# Mutating an antibody Fv against ribonuclease P protein

The starting design is an antibody Fv that sits against loops, helices and strands of the ribonuclease P protein component from a Spirochaetaceae bacterium. All structures and binding outcomes here are computer predictions, not measurements.

Target: MRRSLTRHERLRGRQDIENVFHRGSAYRCRGLAMKCSENGLTWSRVLVVSPRSVGKAVRRNRLRRIGKEIFRTIKYAVCDGYDFVFVVYPGDYSFGARRQQFIRVLSDANLLTIL

Starting design: VH: QVQLPESGPRLVKPSETLSLTCSVSGESDFDGRSAATWIRQHPGKGLEWIGNIVPPDLIGYSPSLKTRLTISIDTSKNQFYLRLNSATAADTAVYYCARLTRIRNSSGFNVWVMGVWGQGTTVTVSS VL: DIVMTQSPLSLPVTPGEPASISCRSSQSLDASNGLRRLDWYLQKPGQSPQLLIYLASNRFSGVPDRFSGSGSGTYFTLKISRVEAEDVGVYYCMQSLQTPHTFGQGTKVEIK

Predicted starting complex, target first:
Amino acid sequence: MRRSLTRHERLRGRQDIENVFHRGSAYRCRGLAMKCSENGLTWSRVLVVSPRSVGKAVRRNRLRRIGKEIFRTIKYAVCDGYDFVFVVYPGDYSFGARRQQFIRVLSDANLLTIL
Amino acid sequence: QVQLPESGPRLVKPSETLSLTCSVSGESDFDGRSAATWIRQHPGKGLEWIGNIVPPDLIGYSPSLKTRLTISIDTSKNQFYLRLNSATAADTAVYYCARLTRIRNSSGFNVWVMGVWGQGTTVTVSS
Amino acid sequence: DIVMTQSPLSLPVTPGEPASISCRSSQSLDASNGLRRLDWYLQKPGQSPQLLIYLASNRFSGVPDRFSGSGSGTYFTLKISRVEAEDVGVYYCMQSLQTPHTFGQGTKVEIK
Repeated sequence: MRRSLTRHERLRGRQDIENVFHRGSAYRCRGLAMKCSENGLTWSRVLVVSPRSVGKAVRRNRLRRIGKEIFRTIKYAVCDGYDFVFVVYPGDYSFGARRQQFIRVLSDANLLTIL
Repeated sequence: QVQLPESGPRLVKPSETLSLTCSVSGESDFDGRSAATWIRQHPGKGLEWIGNIVPPDLIGYSPSLKTRLTISIDTSKNQFYLRLNSATAADTAVYYCARLTRIRNSSGFNVWVMGVWGQGTTVTVSS
Repeated sequence: DIVMTQSPLSLPVTPGEPASISCRSSQSLDASNGLRRLDWYLQKPGQSPQLLIYLASNRFSGVPDRFSGSGSGTYFTLKISRVEAEDVGVYYCMQSLQTPHTFGQGTKVEIK
């Protein structure tokens, strides 16, 4: 099974990102927000962002990296055909706790195909 | 291959914990690991989904059993475990373990199905 | 929970004749990505269940082409074009749209 995010799996286009923010369904828990929308493809795409209010770019980049790594570990169970935007908020969370945040919002959206 | 290591029926007393082990062998469709589902069938009745696990920690539980139920895995042994606490006569059933198989359908979507089932283990909860 | 209702519950058949089993769900099984989250299983006498059809209409590996599935929304059908003696057993539909995954009550197919 492929574990890394390919170019096809990255949500990159401005219009596609805008569509998720405008028309997407929203889910949240402490530490994480998610928006998702159907994309008409047979695979899903993801964008991970951190709030500008976090401050320094190094910290924001670390949050984005953590979020991308977590998504890579669960993508095999995520429904195909959706675009996702995850907003990773700062906080004193372990990698495992953040992984549970992702699982929580995806489960609330019924977008884990195994659960 | 999906196998339950126990052979033959089990007797469990009320209030005790029902514990089952499922061994999954053969090649997995992801990361060399297996995923599994637990299903039970009450005497003379149909099938009831209990829960599933994809290693290490993606677990779904039936809401009616969730407070008594633990599903887990030992990835080094490819063994899946079911623990159901506080057993009652209502838990008497044949318990199945099924391997979750990842399939690519004709439209290109990847989906999970219960493609390979174990032989089942009869559990009787009685005093 | 999504309630799955099968009809008929008992289906006596003559070998060589067609058979049809229906499954109705209490809500649509069409996922927003276009997938139809309905599977069919057969439990032959004394055996574990086996997968026949996944996602409403796809035959699982090794399943004979006399089995076909169709339907969408809340109504699904499994058809056997020419029943064989080995096809006896209890047939179940199952939805995988949301947890708990739920089965129909079963349709017992037997030779008359």

H: and L: mark the binder's heavy and light chains, each numbered sequentially; unprefixed residues are the target's. CDR-H2 meets Y76, R99 and I114, CDR-H3 spans T42, Y76, D80 and I114, and the light chain reaches E38, D80, Y82 and L115. Each variant is built on, and compared with, the best design so far. Only improvements are carried forward.

## H:L58→F and H:G108→V

H:L58 rests against Y76 and I103, while H:G108 grazes T42. How do these mutations affect predicted binding strength?

Prediction: It decreases sharply. No reliable bound structure emerges, so contacts cannot explain the loss.

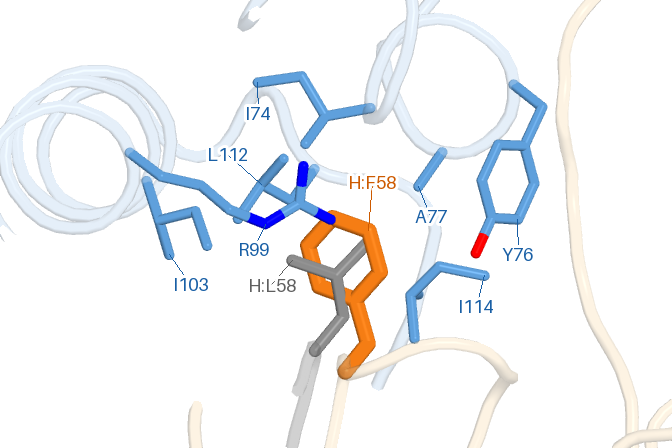
H:L58→F, with the old side chain gray, the new one orange, and target residues including Y76 and I103 blue. Throughout, dashed lines are the polar contacts of just the one model drawn; some don't hold up in repeat predictions, and the text doesn't count them.

## H:L100→P

H:L100, in CDR-H3, brushes I114. Is proline expected to enhance affinity, reduce it or be neutral?

Prediction: It reduces affinity. Proline makes no lasting contact, and CDR-L1 loses contacts with E38 and D80, despite new heavy-chain packing elsewhere. Its constrained backbone may shift neighbouring loops.

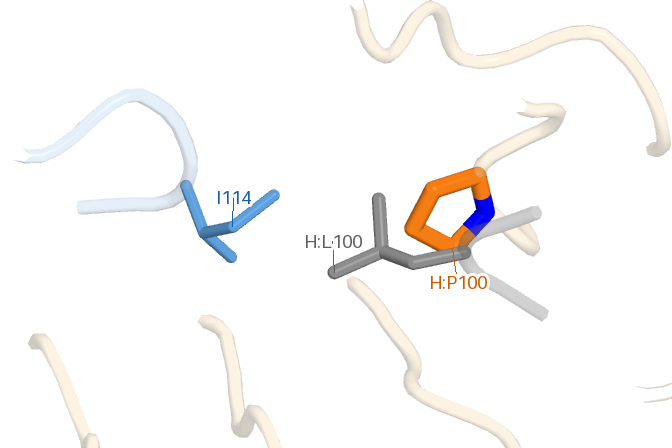
H:L100→P beside I114.

## H:F109→R and L:N33→W

H:F109 lies against T42 and D80; L:N33 touches Y82 and hydrogen-bonds to the D80 backbone. Are these mutations tolerated without loss of predicted affinity?

Prediction: No, affinity falls. The binder's placement becomes uncertain, leaving the cause unclear.

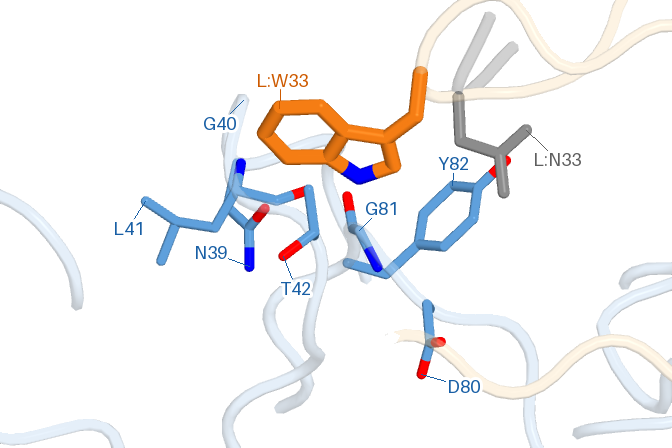
L:N33→W, overlaid on the earlier design's pose, near D80 and Y82.

## H:G60→L and L:R37→Y

H:G60 skims L115, and L:R37 skims C79 and T113. Would these mutations strengthen modelled binding?

Prediction: No, it would weaken instead. H:L60 packs against L115 and L:Y37 grazes C79, but H:L58 leaves Y76. The added bulk may displace more useful packing.

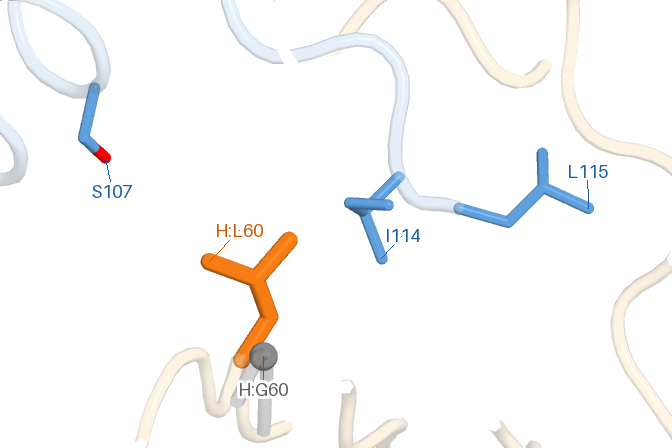
H:G60→L near I114 and L115.

## H:V54→L

H:V54, in CDR-H2, sits against Y76 and I114. What does leucine do to predicted binding strength?

Prediction: Binding strength increases, and the mutation is kept. Leucine retains both partners and adds A77, while L:H101 gains packing against I114. The longer side chain probably fills this hydrophobic patch better, outweighing a lost hydrogen bond from H:D57 to Q100.

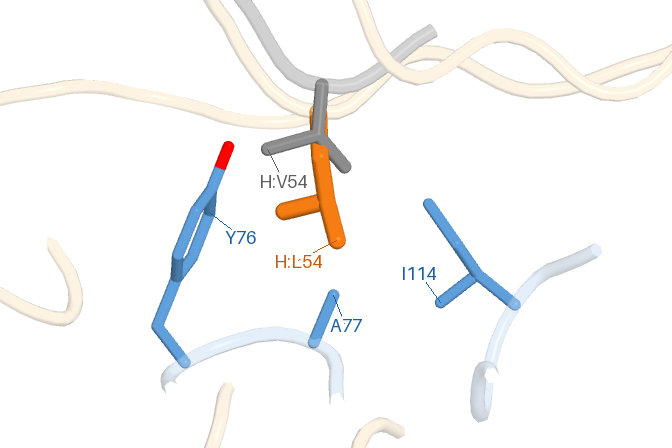
H:V54→L among Y76, A77 and I114.

## H:G108→I and L:T99→I

H:G108 grazes T42, and L:T99 in CDR-L3 rests on L115. Is this pair predicted to be affinity-enhancing, reducing or neutral?

Prediction: Strongly affinity-reducing. H:I108 finds no stable partner, L:I99 only brushes L115, and hydrogen bonds to D80 and Y82 disappear. CDR-H3 may need glycine's flexibility, although neither H:G108 replacement is tested alone.

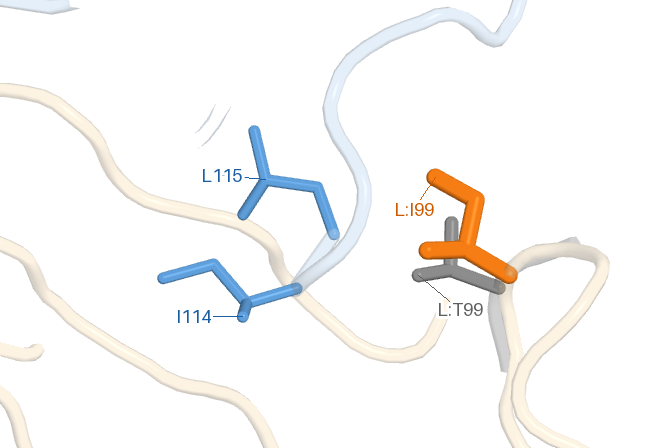
L:T99→I near I114 and L115.

## H:P55→D and H:W112→F

The H:P55 backbone hydrogen-bonds to Y76. H:W112 bonds to the Y76 backbone and packs against Y76, T113 and I114. Does predicted affinity survive both replacements?

Prediction: Yes, and it even improves greatly; both are kept. H:D55 hydrogen-bonds to Y76 and forms a salt bridge with R99, while H:F112 preserves the packing without the hydrogen bond. A second acid beside R99 plausibly helps, but neither mutation is isolated.

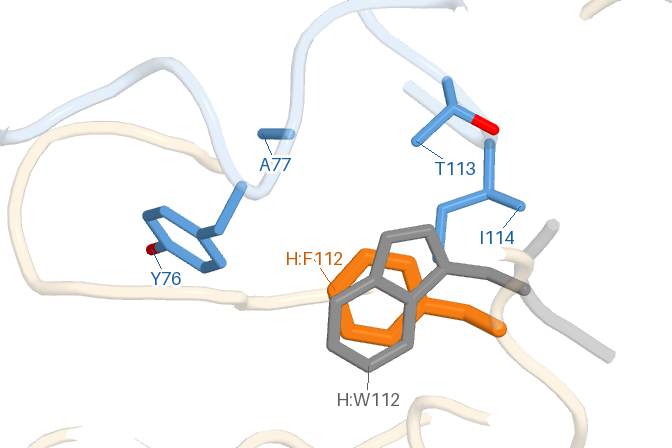
H:W112→F beside Y76, T113 and I114.

## H:D31→L and H:L54→G

H:D31, in CDR-H1, touches M1 and forms a salt bridge with R3. H:L54 contacts Y76, A77 and L115. Would this variant be expected to bind more strongly?

Prediction: No, far more weakly. H:L31 settles against Y76 without the salt bridge, and H:G54 keeps only a backbone hydrogen bond to Y76. Emptying the hydrophobic patch likely contributes.

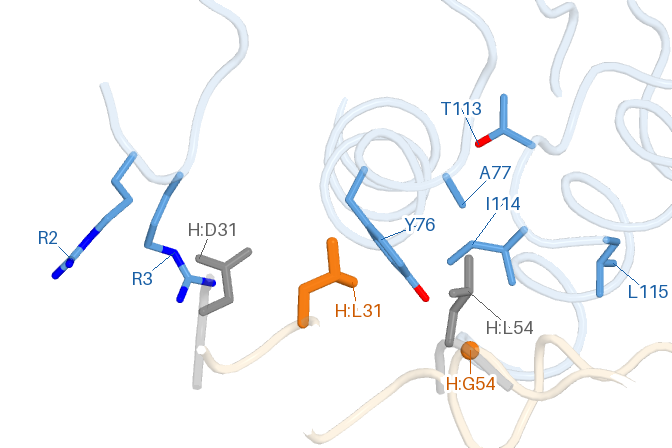
H:L54→G and H:D31→L with R3, Y76, A77 and L115.

## H:D31→N and H:N110→R

H:D31 pairs with R3, and the H:N110 backbone hydrogen-bonds to D80. How does computed binding strength respond?

Prediction: It is essentially unaffected. H:N31 merely brushes M1, while H:R110 keeps the backbone bond and adds a salt bridge to D80. One bridge may offset the other, or neither may matter much.

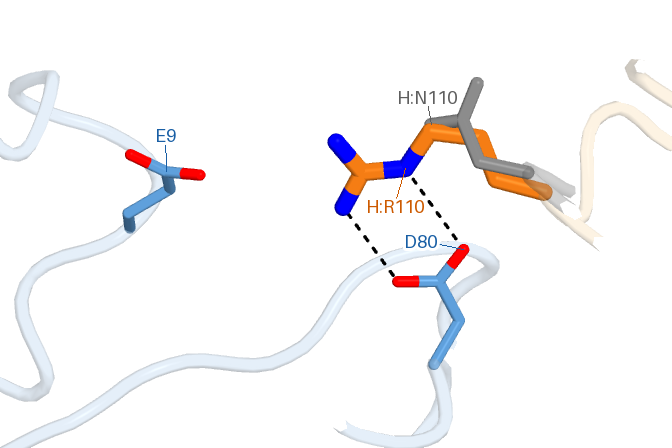
H:N110→R near E9 and D80.

## H:L100→T and L:A31→Q

H:L100 now packs against I114, while L:A31 in CDR-L1 has no consistent partner. Do these mutations enhance predicted affinity, reduce it or leave it alone?

Prediction: They enhance it, and both are kept. H:T100 grazes I114, and L:Q31 grazes C79 and Y82. The benefit may be indirect: H:L54 regains packing against I114, and the L:L97 backbone hydrogen-bonds to the target's N110.

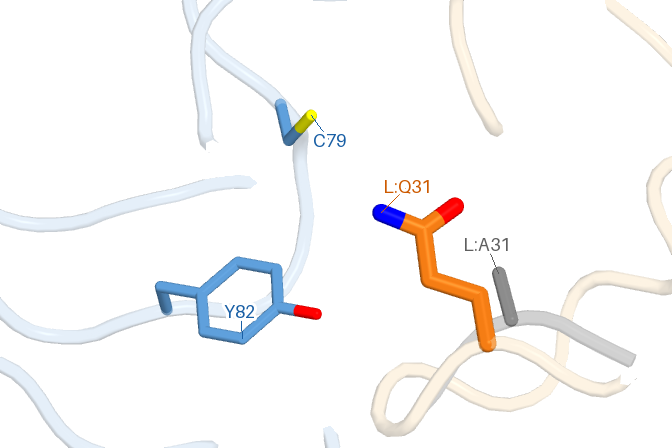
L:A31→Q near C79 and Y82.

## H:S107→K and L:S32→G

H:S107 skims T42; L:S32 lies against E38 and hydrogen-bonds to Y82. Is this pair tolerated without loss of modelled affinity?

Prediction: No, affinity drops. H:K107 still skims T42, while L:G32 scarcely reaches E38 or Y82. Losing serine's hydroxyl and packing is a plausible cause.

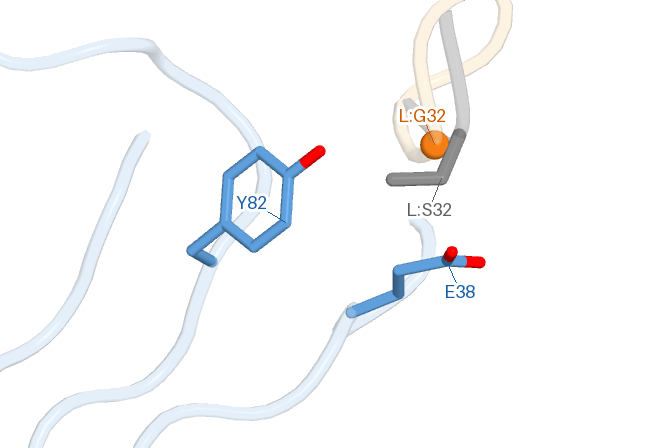
L:S32→G beside E38 and Y82.

## H:R33→N and H:F112→W

Both residues rest against Y76, and H:F112 also meets T113 and I114. Would these mutations tighten predicted binding?

Prediction: No, it would weaken. Their packing persists and tryptophan regains its bond to the Y76 backbone, but H:R102 loses its own, and L:R37 loses its bond to T113. The larger ring may crowd its neighbours, though H:R33→N could also contribute.

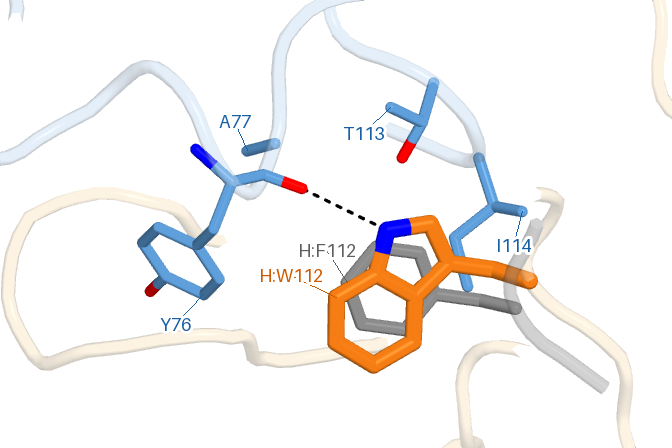
H:F112→W beside Y76, T113 and I114.

## H:D31→W

H:D31 now only brushes R3. What is tryptophan's impact on predicted binding strength?

Prediction: It decreases greatly. Tryptophan finds no steady partner, H:R33 leaves Y76, and H:L54 loses its Y76 hydrogen bond and L115 packing. Bulk here may disturb the neighbouring loop.

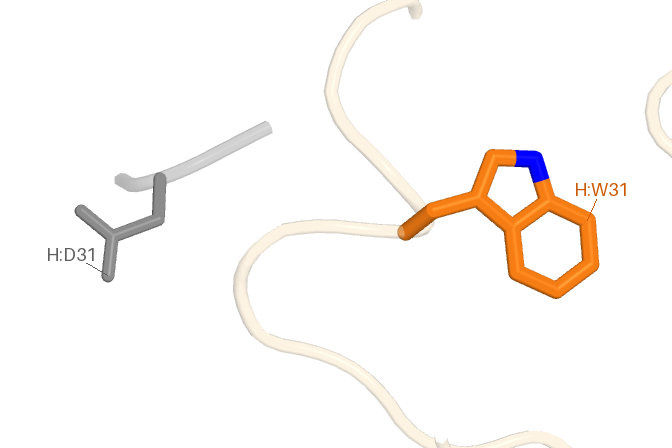
H:D31→W, with the earlier binder overlaid on the new pose and no target residue close enough to draw.

## H:S107→T

H:S107, in CDR-H3, lightly touches T42. Is threonine expected to be affinity-enhancing, reducing or neutral?

Prediction: Roughly affinity-neutral. Threonine touches T42 just as lightly, so its extra methyl group probably has little to pack against.

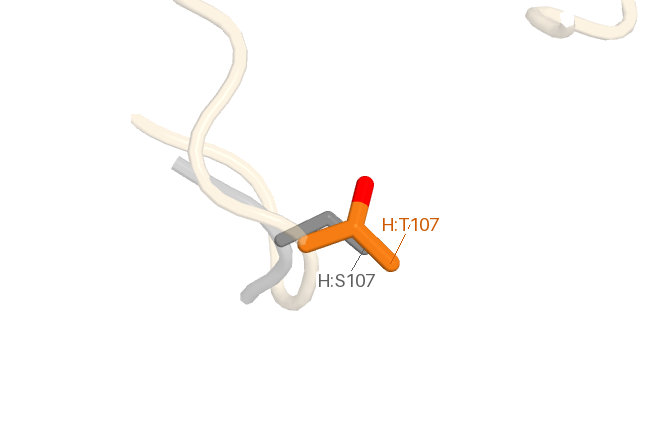
H:S107→T, with no target residue near enough to show.

## H:D55→E

H:D55 hydrogen-bonds to Y76 and pairs with R99. Is a longer acid tolerated without loss of predicted affinity?

Prediction: Yes, with affinity about unchanged. Glutamate keeps both interactions, although H:L54 and H:L58 shed some contacts. Charge seems to matter more than length here.

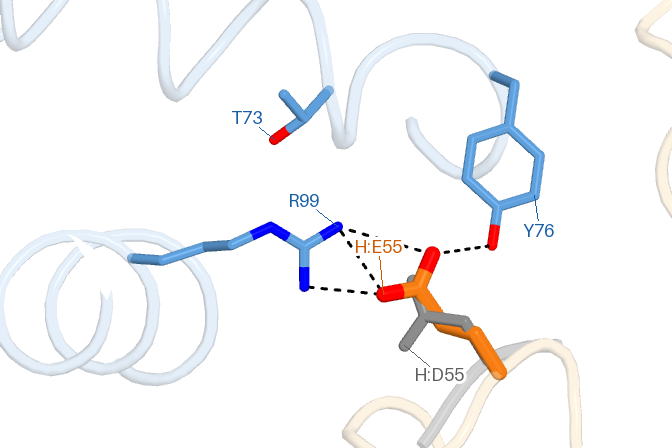
H:D55→E near T73, Y76 and R99.

## H:D31→K and H:L54→F

H:D31 grazes R3; H:L54 nestles among Y76, A77, I114 and L115. Would modelled binding get stronger with these mutations?

Prediction: No, it would weaken instead. H:K31 brushes M1, and H:F54 retains only packing against Y76 and I114. The rigid ring may fit poorly, and lysine may be unwelcome near R3.

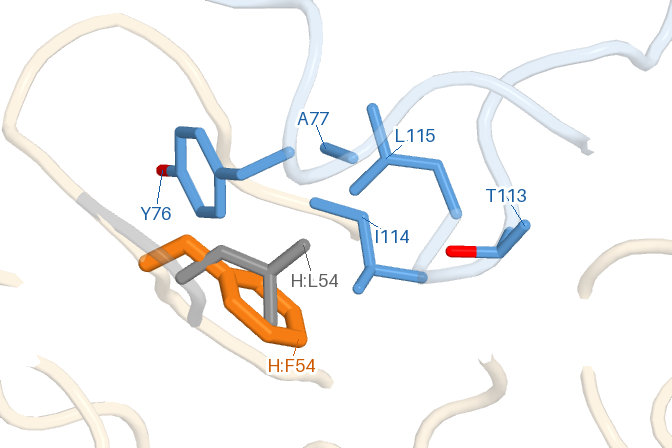
H:L54→F among Y76, A77, I114 and L115.

## L:R37→N

L:R37, in CDR-L1, hydrogen-bonds to T113. How does asparagine affect computed binding strength?

Prediction: It stays about the same. The shorter side chain loses steady contact with the target, suggesting that this hydrogen bond contributes little.

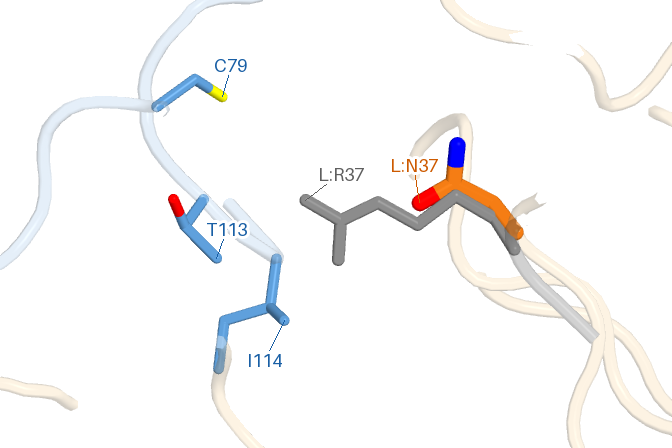
L:R37→N near C79, T113 and I114.

## What this target wants from a binder

The best design carries H:V54→L, H:P55→D, H:L100→T, H:W112→F and L:A31→Q. It is predicted to bind far better than the start, with a confidently modelled interface.

Final design: VH: QVQLPESGPRLVKPSETLSLTCSVSGESDFDGRSAATWIRQHPGKGLEWIGNILDPDLIGYSPSLKTRLTISIDTSKNQFYLRLNSATAADTAVYYCARTTRIRNSSGFNVFVMGVWGQGTTVTVSS VL: DIVMTQSPLSLPVTPGEPASISCRSSQSLDQSNGLRRLDWYLQKPGQSPQLLIYLASNRFSGVPDRFSGSGSGTYFTLKISRVEAEDVGVYYCMQSLQTPHTFGQGTKVEIK

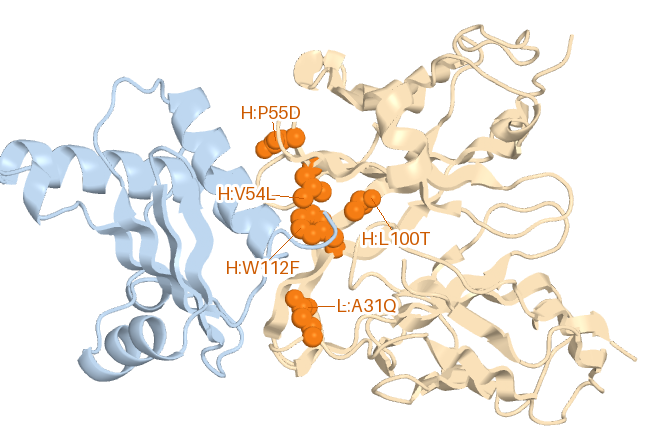
The final complex, with the target pale blue, the binder pale orange and mutated side chains as orange spheres.

The predictions favor hydrophobic packing around Y76, A77, I103, I114 and L115, supplied by H:L54, H:L58 and H:F112. Leucine at H:54 is the only improvement shown in isolation. Around this core, they favor acids at H:55 (aspartate or glutamate) and H:57 facing R99, an aromatic H:F109 against T42 and D80, and small polar residues at L:32 and L:33 bonding to Y82 and D80. Threonine at H:107 and asparagine at L:37 are tolerated.

They disfavor proline at H:100 and tryptophan at H:31, even though both positions make little contact in the final design. Paired mutations suggest, less firmly, avoiding glycine or phenylalanine at H:54, phenylalanine at H:58, branched residues in place of H:G108, tryptophan at H:112 and glycine at L:32.